Researcher: A lone tryptophan stands out in this largely helical, hydrophobic site on the DUF2442 domain-containing protein from Thalassobaculum.

The target sequence is MTEARPEEPFEFVWSVEYLGPEYLLSVTWRDGRTEEVDLAPLVFRYKILRPLRDLERFRQVAVDEYGNGLVWGDGPDLEVSPEQLRELIESQKGPRLRTSFFRRWMATRHLKQDDVAGLLNVSKRTVAGYATGSAAIDTPTSLAVGLIVGYAKAVTGPEVLTARVREIERYIAA

The starting design, a 66-residue minibinder, is MISERSREVLLAYQDYILELMPRLQAGGDPDFSDESVERVLSIADMLAEGRLTPKQQRTLDRIISG

How does it sit?

Modeller: Its three helices lie against the target, with binder I63 touching that tryptophan, W105. Residues numbered up to 66 are the binder's, and higher numbers here are the target's. All structures and outcomes are computed, with no experiment to confirm them.

Researcher: Take Y16→R/I64→A. In helix 1, Y16 touches target K153, V155 and T156; in helix 3, I64 grazes I148.

Modeller: The modelled interaction gets stronger, making this mutant the current lead. The binder shifts, R16 lies against V165 and forms a salt bridge with E169, and A64 meets A152. The charge pair plausibly helps, though the smaller alanine may too.

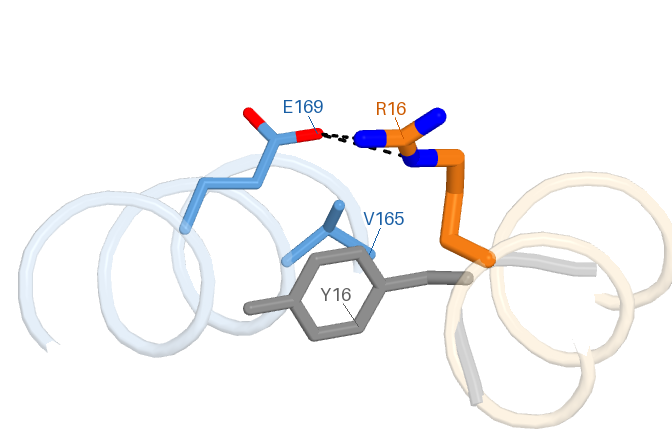
Y16→R beside target V165 and E169, with the old binder overlaid on the new pose, the old side chain gray, the new one orange and target residues blue. Here and below, any dashes link polar atoms that lie close in one sampled model; the text counts only contacts that most of the models share.

Researcher: What about Y13→W/L47→I/K55→L? Y13 touches L147, R164 and V165; L47, in helix 2, touches L147, I148 and Y151; K55, in helix 3, pairs with D114.

Modeller: The predicted interaction gets much weaker, and no reliable placement emerges. Reshaped packing or the lost charge pair could be responsible.

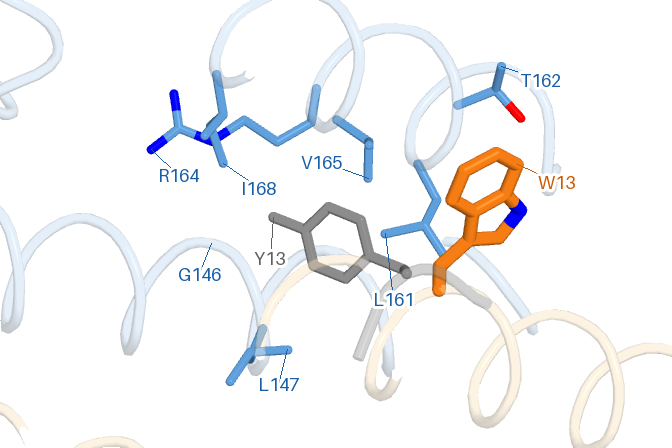
Y13→W among target L147, R164 and V165.

Researcher: And A44→D/R62→D/A64→Y? A44 skims L147, R62 forms a salt bridge with D115, and A64 rests on A152.

Modeller: Modelled binding weakens sharply, leaving the pose uncertain. D62 would likely repel D115, D44 would bring charge near a leucine, and Y64 may be too bulky.

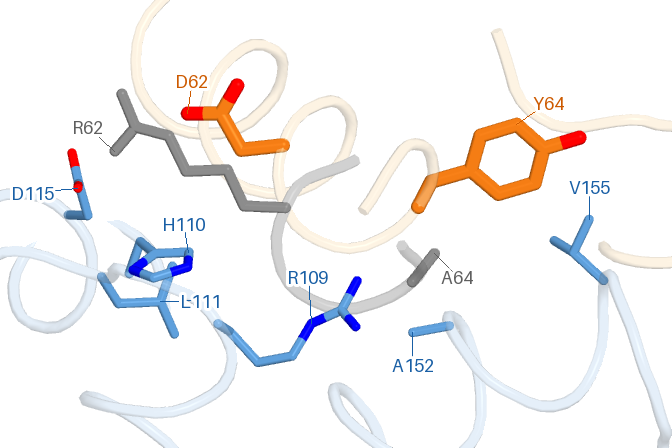
A64→Y and R62→D near target D115, A152 and V155.

Researcher: Consider R16→Y/R39→T. R16 contacts V165 and E169, while R39, in helix 2, leans on L120 and V122.

Modeller: A much weaker interaction is predicted. The binder moves, Y16 only brushes L147 and R164, and T39 makes no lasting contact. Both long arginines may help seat the binder, but their effects aren't separated.

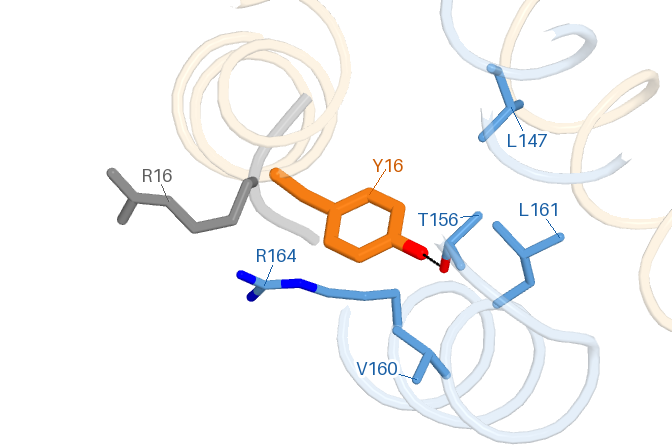
R16→Y near target L147 and R164, with the old binder overlaid on the new pose.

Researcher: How does Y13→I/T59→K/L60→D fare? Y13 lies against L147, R164 and V165, T59 against D115 and L119, and L60 against L119 and Y151.

Modeller: It gives a far weaker modelled interaction and no dependable pose. Burying aspartate at 60 would probably be costly, as might losing the ring at 13.

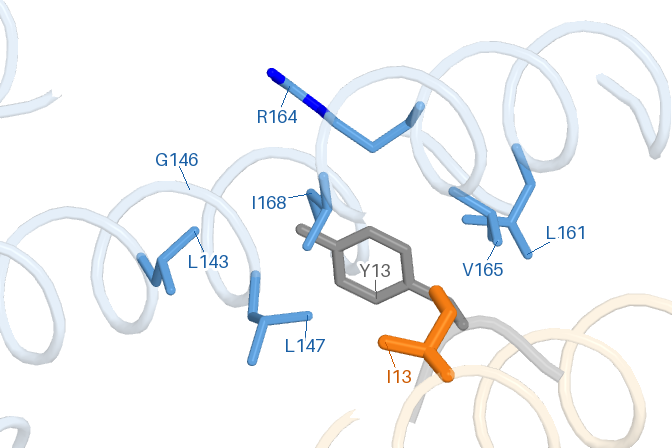
Y13→I among target L147, R164 and V165.

Researcher: Then L10→F/V40→F? L10 touches L147, Y151 and L161; V40, in helix 2, touches only P140.

Modeller: The modelled interaction gets much stronger, and this becomes the current lead. F40 spans P140, L143, A144 and L147, while F10 meets L147, G150 and Y151. The rings probably fill hydrophobic space left open by smaller side chains, though neither earns the credit alone.

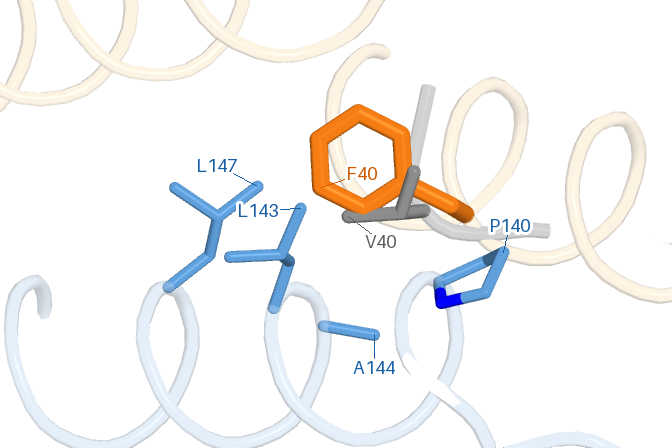
V40→F beside target P140, L143, A144 and L147.

Researcher: What of I2→L/L24→Y/I63→L? Near the N-terminus, I2 touches Y151. L24 contacts P95, I168, Y171 and I172. I63 contacts W105, L111 and A152, with a backbone hydrogen bond to R109.

Modeller: Predicted binding strengthens, so all three join the current lead. L2 keeps Y151, Y24 lies against P95, T139 and L143, and L63 retains the hydrogen bond while resting on R109 and L111. Binder S6 also gains a hydrogen bond to A154's backbone. A better overall fit may explain it.

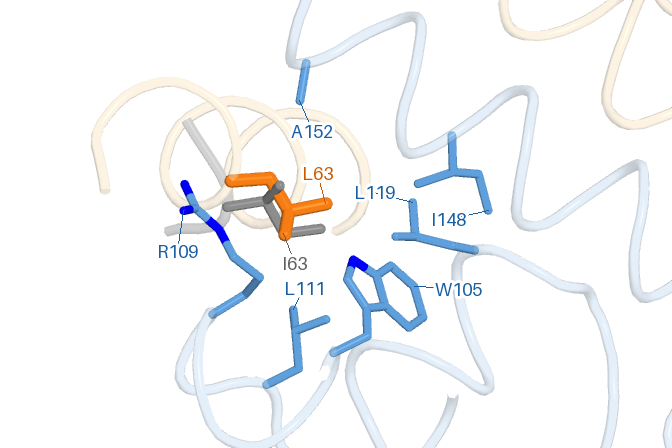
I63→L near target W105, R109 and L111.

Researcher: Take V9→A/G66→Q. V9 touches P158 and L161, and the terminal G66 scarcely reaches R109.

Modeller: The modelled interaction is essentially unchanged, so the current lead stays. A9 keeps both contacts, suggesting a small side chain suffices. Q66 hydrogen-bonds to R109's backbone without evident net benefit.

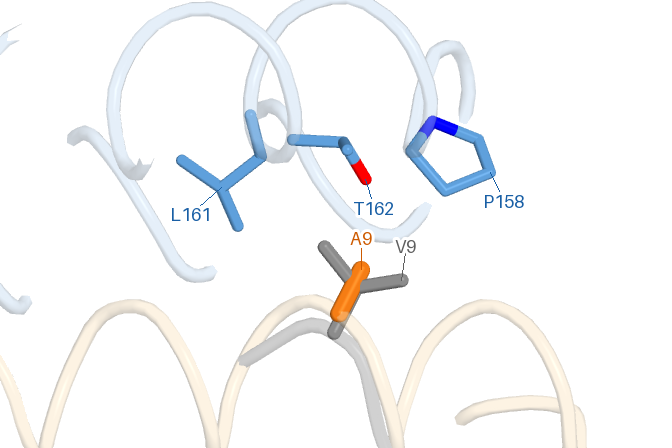
V9→A beside target P158 and L161.

Researcher: And Q14→A/Q57→R/T59→V? Q14 rests on L147, Q57 has no consistent target contact, and T59 touches D115 and L119.

Modeller: Here the predicted interaction gets far weaker. V59 keeps its neighbours and R57 finds none, but A14 loses L147, and helix 1 sheds other contacts as the pose shifts. Q14 may help hold that helix in place.

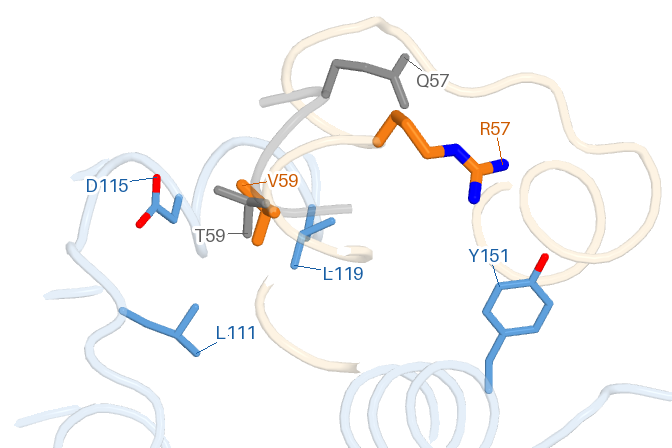
T59→V and Q57→R, with target D115, L119 and Y151.

Researcher: How about I17→V/D29→Y? I17 contacts L143 and L147. D29, in a loop, pairs with R96 and hydrogen-bonds to T139.

Modeller: Modelled strength holds about level, and neither replacement is kept. V17 reaches both leucines, and Y29 settles against G94 and P95. Binder D31 gains hydrogen bonds to T139, perhaps compensating.

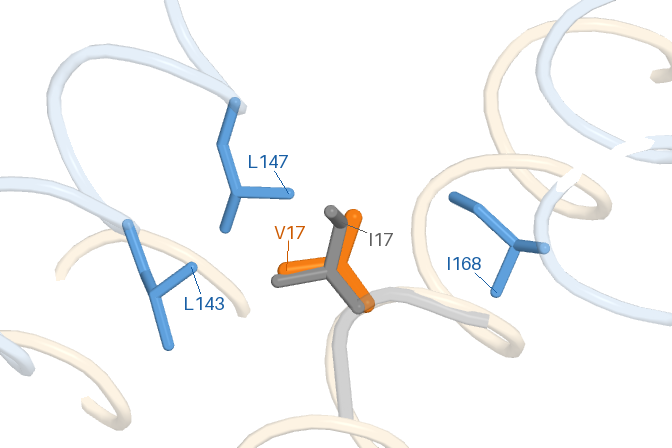
I17→V beside target L143 and L147.

Researcher: Consider K55→I/L60→Y/R62→I. K55 pairs with D114 and D115, R62 with D115, and L60 touches L119 and Y151.

Modeller: The modelled interaction gets much weaker, with no trustworthy pose. Helix 3 gives up both charges facing the aspartates, a likely cost, and Y60 may crowd its neighbours.

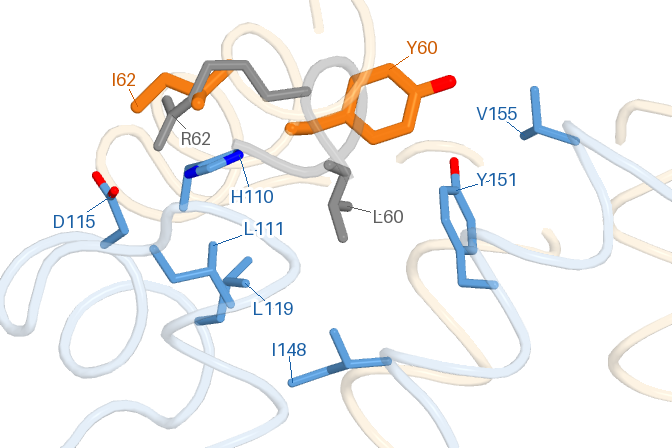
R62→I and L60→Y near target D115, L119 and Y151, with the mutant overlaid on the earlier pose.

Researcher: What happens with M21→L/T59→V? M21 touches P140 and L143; T59 touches D115 and L119.

Modeller: Predicted binding hardly moves, and the current lead stands. L21 keeps only L143, while V59, similar in shape to threonine, keeps both neighbours. That points to Q14→A or Q57→R for the earlier drop.

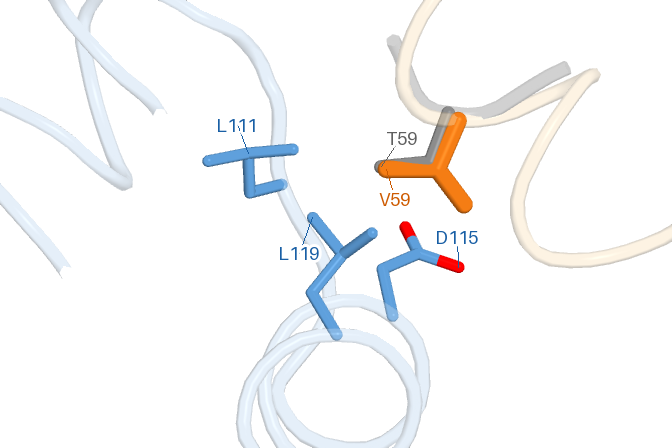
T59→V beside target L111, D115 and L119.

Researcher: And K55→E/G66→S? K55 bridges to D114 and D115, and G66 skims R109.

Modeller: This mutant's modelled interaction is much weaker. The binder shifts and E55 has no stable partner, although S66 hydrogen-bonds to R109. Repulsion from the aspartates is plausible, but the serine isn't cleared.

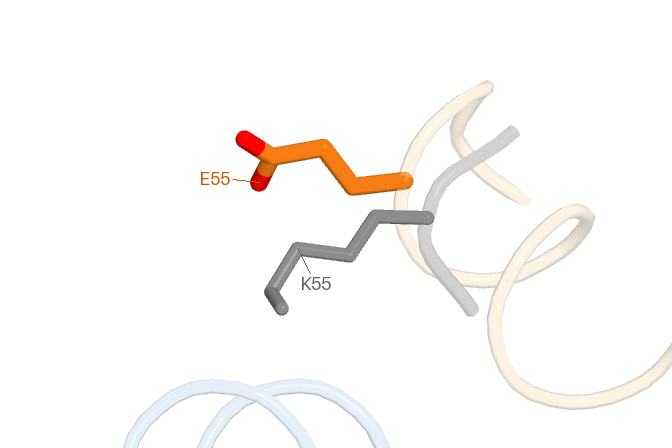
K55→E, with the old binder overlaid on the new pose and no target residue close enough to draw.

Researcher: Take S36→F/I43→Y/T59→S. In helix 2, S36 hydrogen-bonds to D138 and touches P140, and I43 touches L120. T59 contacts D115 and L119.

Modeller: The interaction weakens greatly in the prediction, and placement becomes unreliable. F36 cannot make the side-chain hydrogen bond, and either ring might overfill its space.

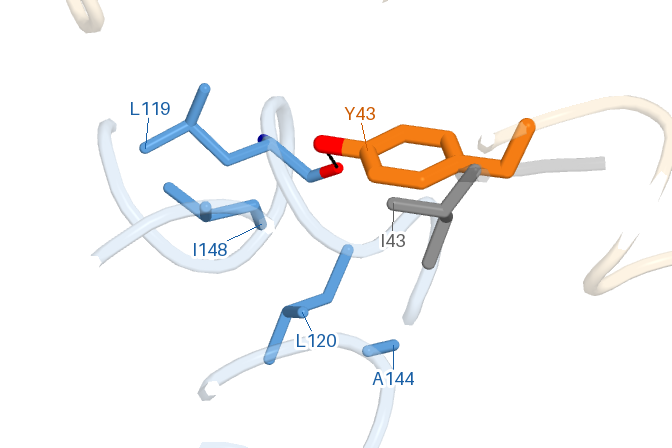
I43→Y among target L119, L120, A144 and I148.

Researcher: What about Q14→A/G66→S? Q14 lies against L147, and G66 just reaches R109.

Modeller: Modelled binding gets far weaker. A14 loses L147, binder Y13 loses its hydrogen bond to G146's backbone, and S66 only brushes R109. I suspect the alanine, but each replacement also appears in another much weaker mutant, and neither is isolated.

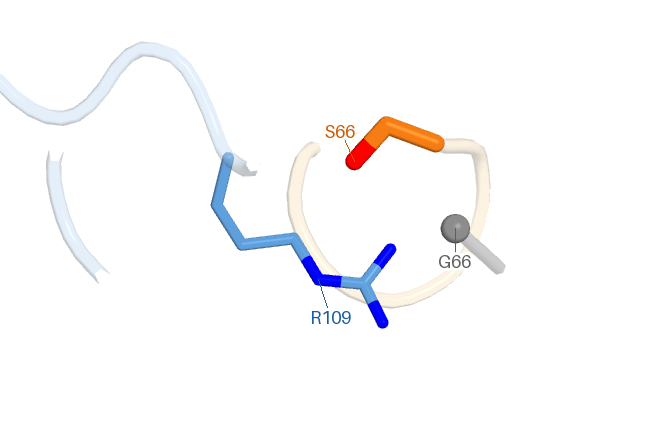
G66→S near target R109, with the old binder overlaid on the new pose.

Researcher: And L20→H/A64→V? L20 contacts I168, Y171 and I172; A64 contacts A152 and V155.

Modeller: The modelled interaction gets weaker, so neither is adopted. V64 keeps both contacts, but H20 retains only Y171. Polar histidine probably suits the two isoleucines poorly.

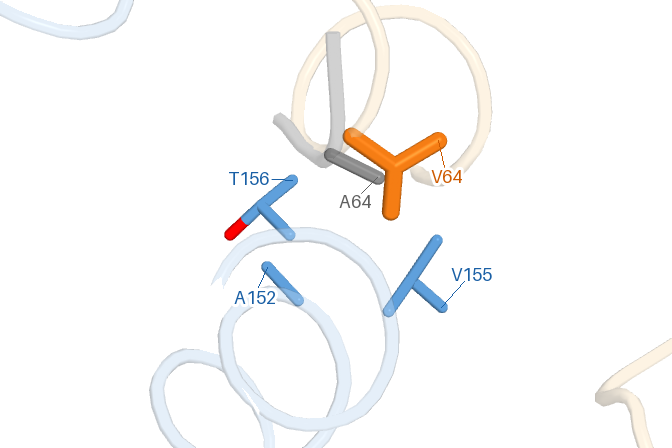
A64→V beside target A152, V155 and T156.

Researcher: Which design is best overall?

Modeller: The current lead, carrying I2→L/L10→F/Y16→R/L24→Y/V40→F/I63→L/I64→A. Its predicted interaction is much stronger than the starting design's, and its interface is modelled confidently.

Its sequence is MLSERSREVFLAYQDRILELMPRYQAGGDPDFSDESVERFLSIADMLAEGRLTPKQQRTLDRLASG

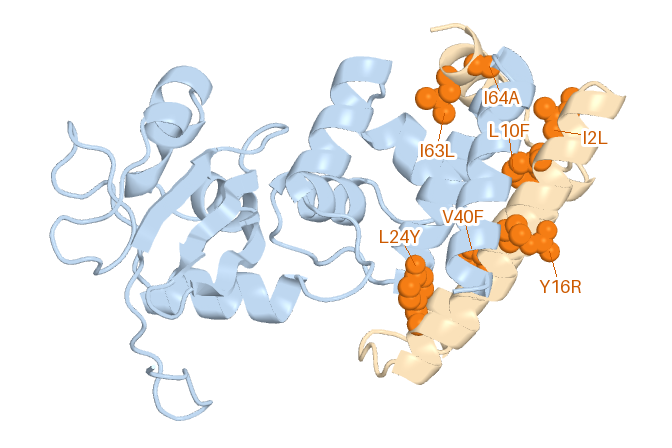
The final complex, with the target pale blue, the binder pale orange and side chains that differ from the start as orange spheres.

Researcher: So what does this target want from a binder?

Modeller: The predictions favor hydrophobic coverage of the target helix running from P140 to Y151: aromatic rings at binder positions 10, 13, 24 and 40, with aliphatic side chains at 17, 47 and 60. They also favor leucine at 20 against I168 and I172, glutamine at 14, and alanine at 64. Around that core, they favor R16 facing E169, and K55 and R62 facing D114 and D115. Positions 9, 17, 21 and 59 seem to tolerate conservative replacements.

They argue against removing or reversing those positive charges, putting polar groups at 20 or 60, and adding rings at 36, 43 or 64. Since replacements always come in groups here, each single-position preference remains an inference.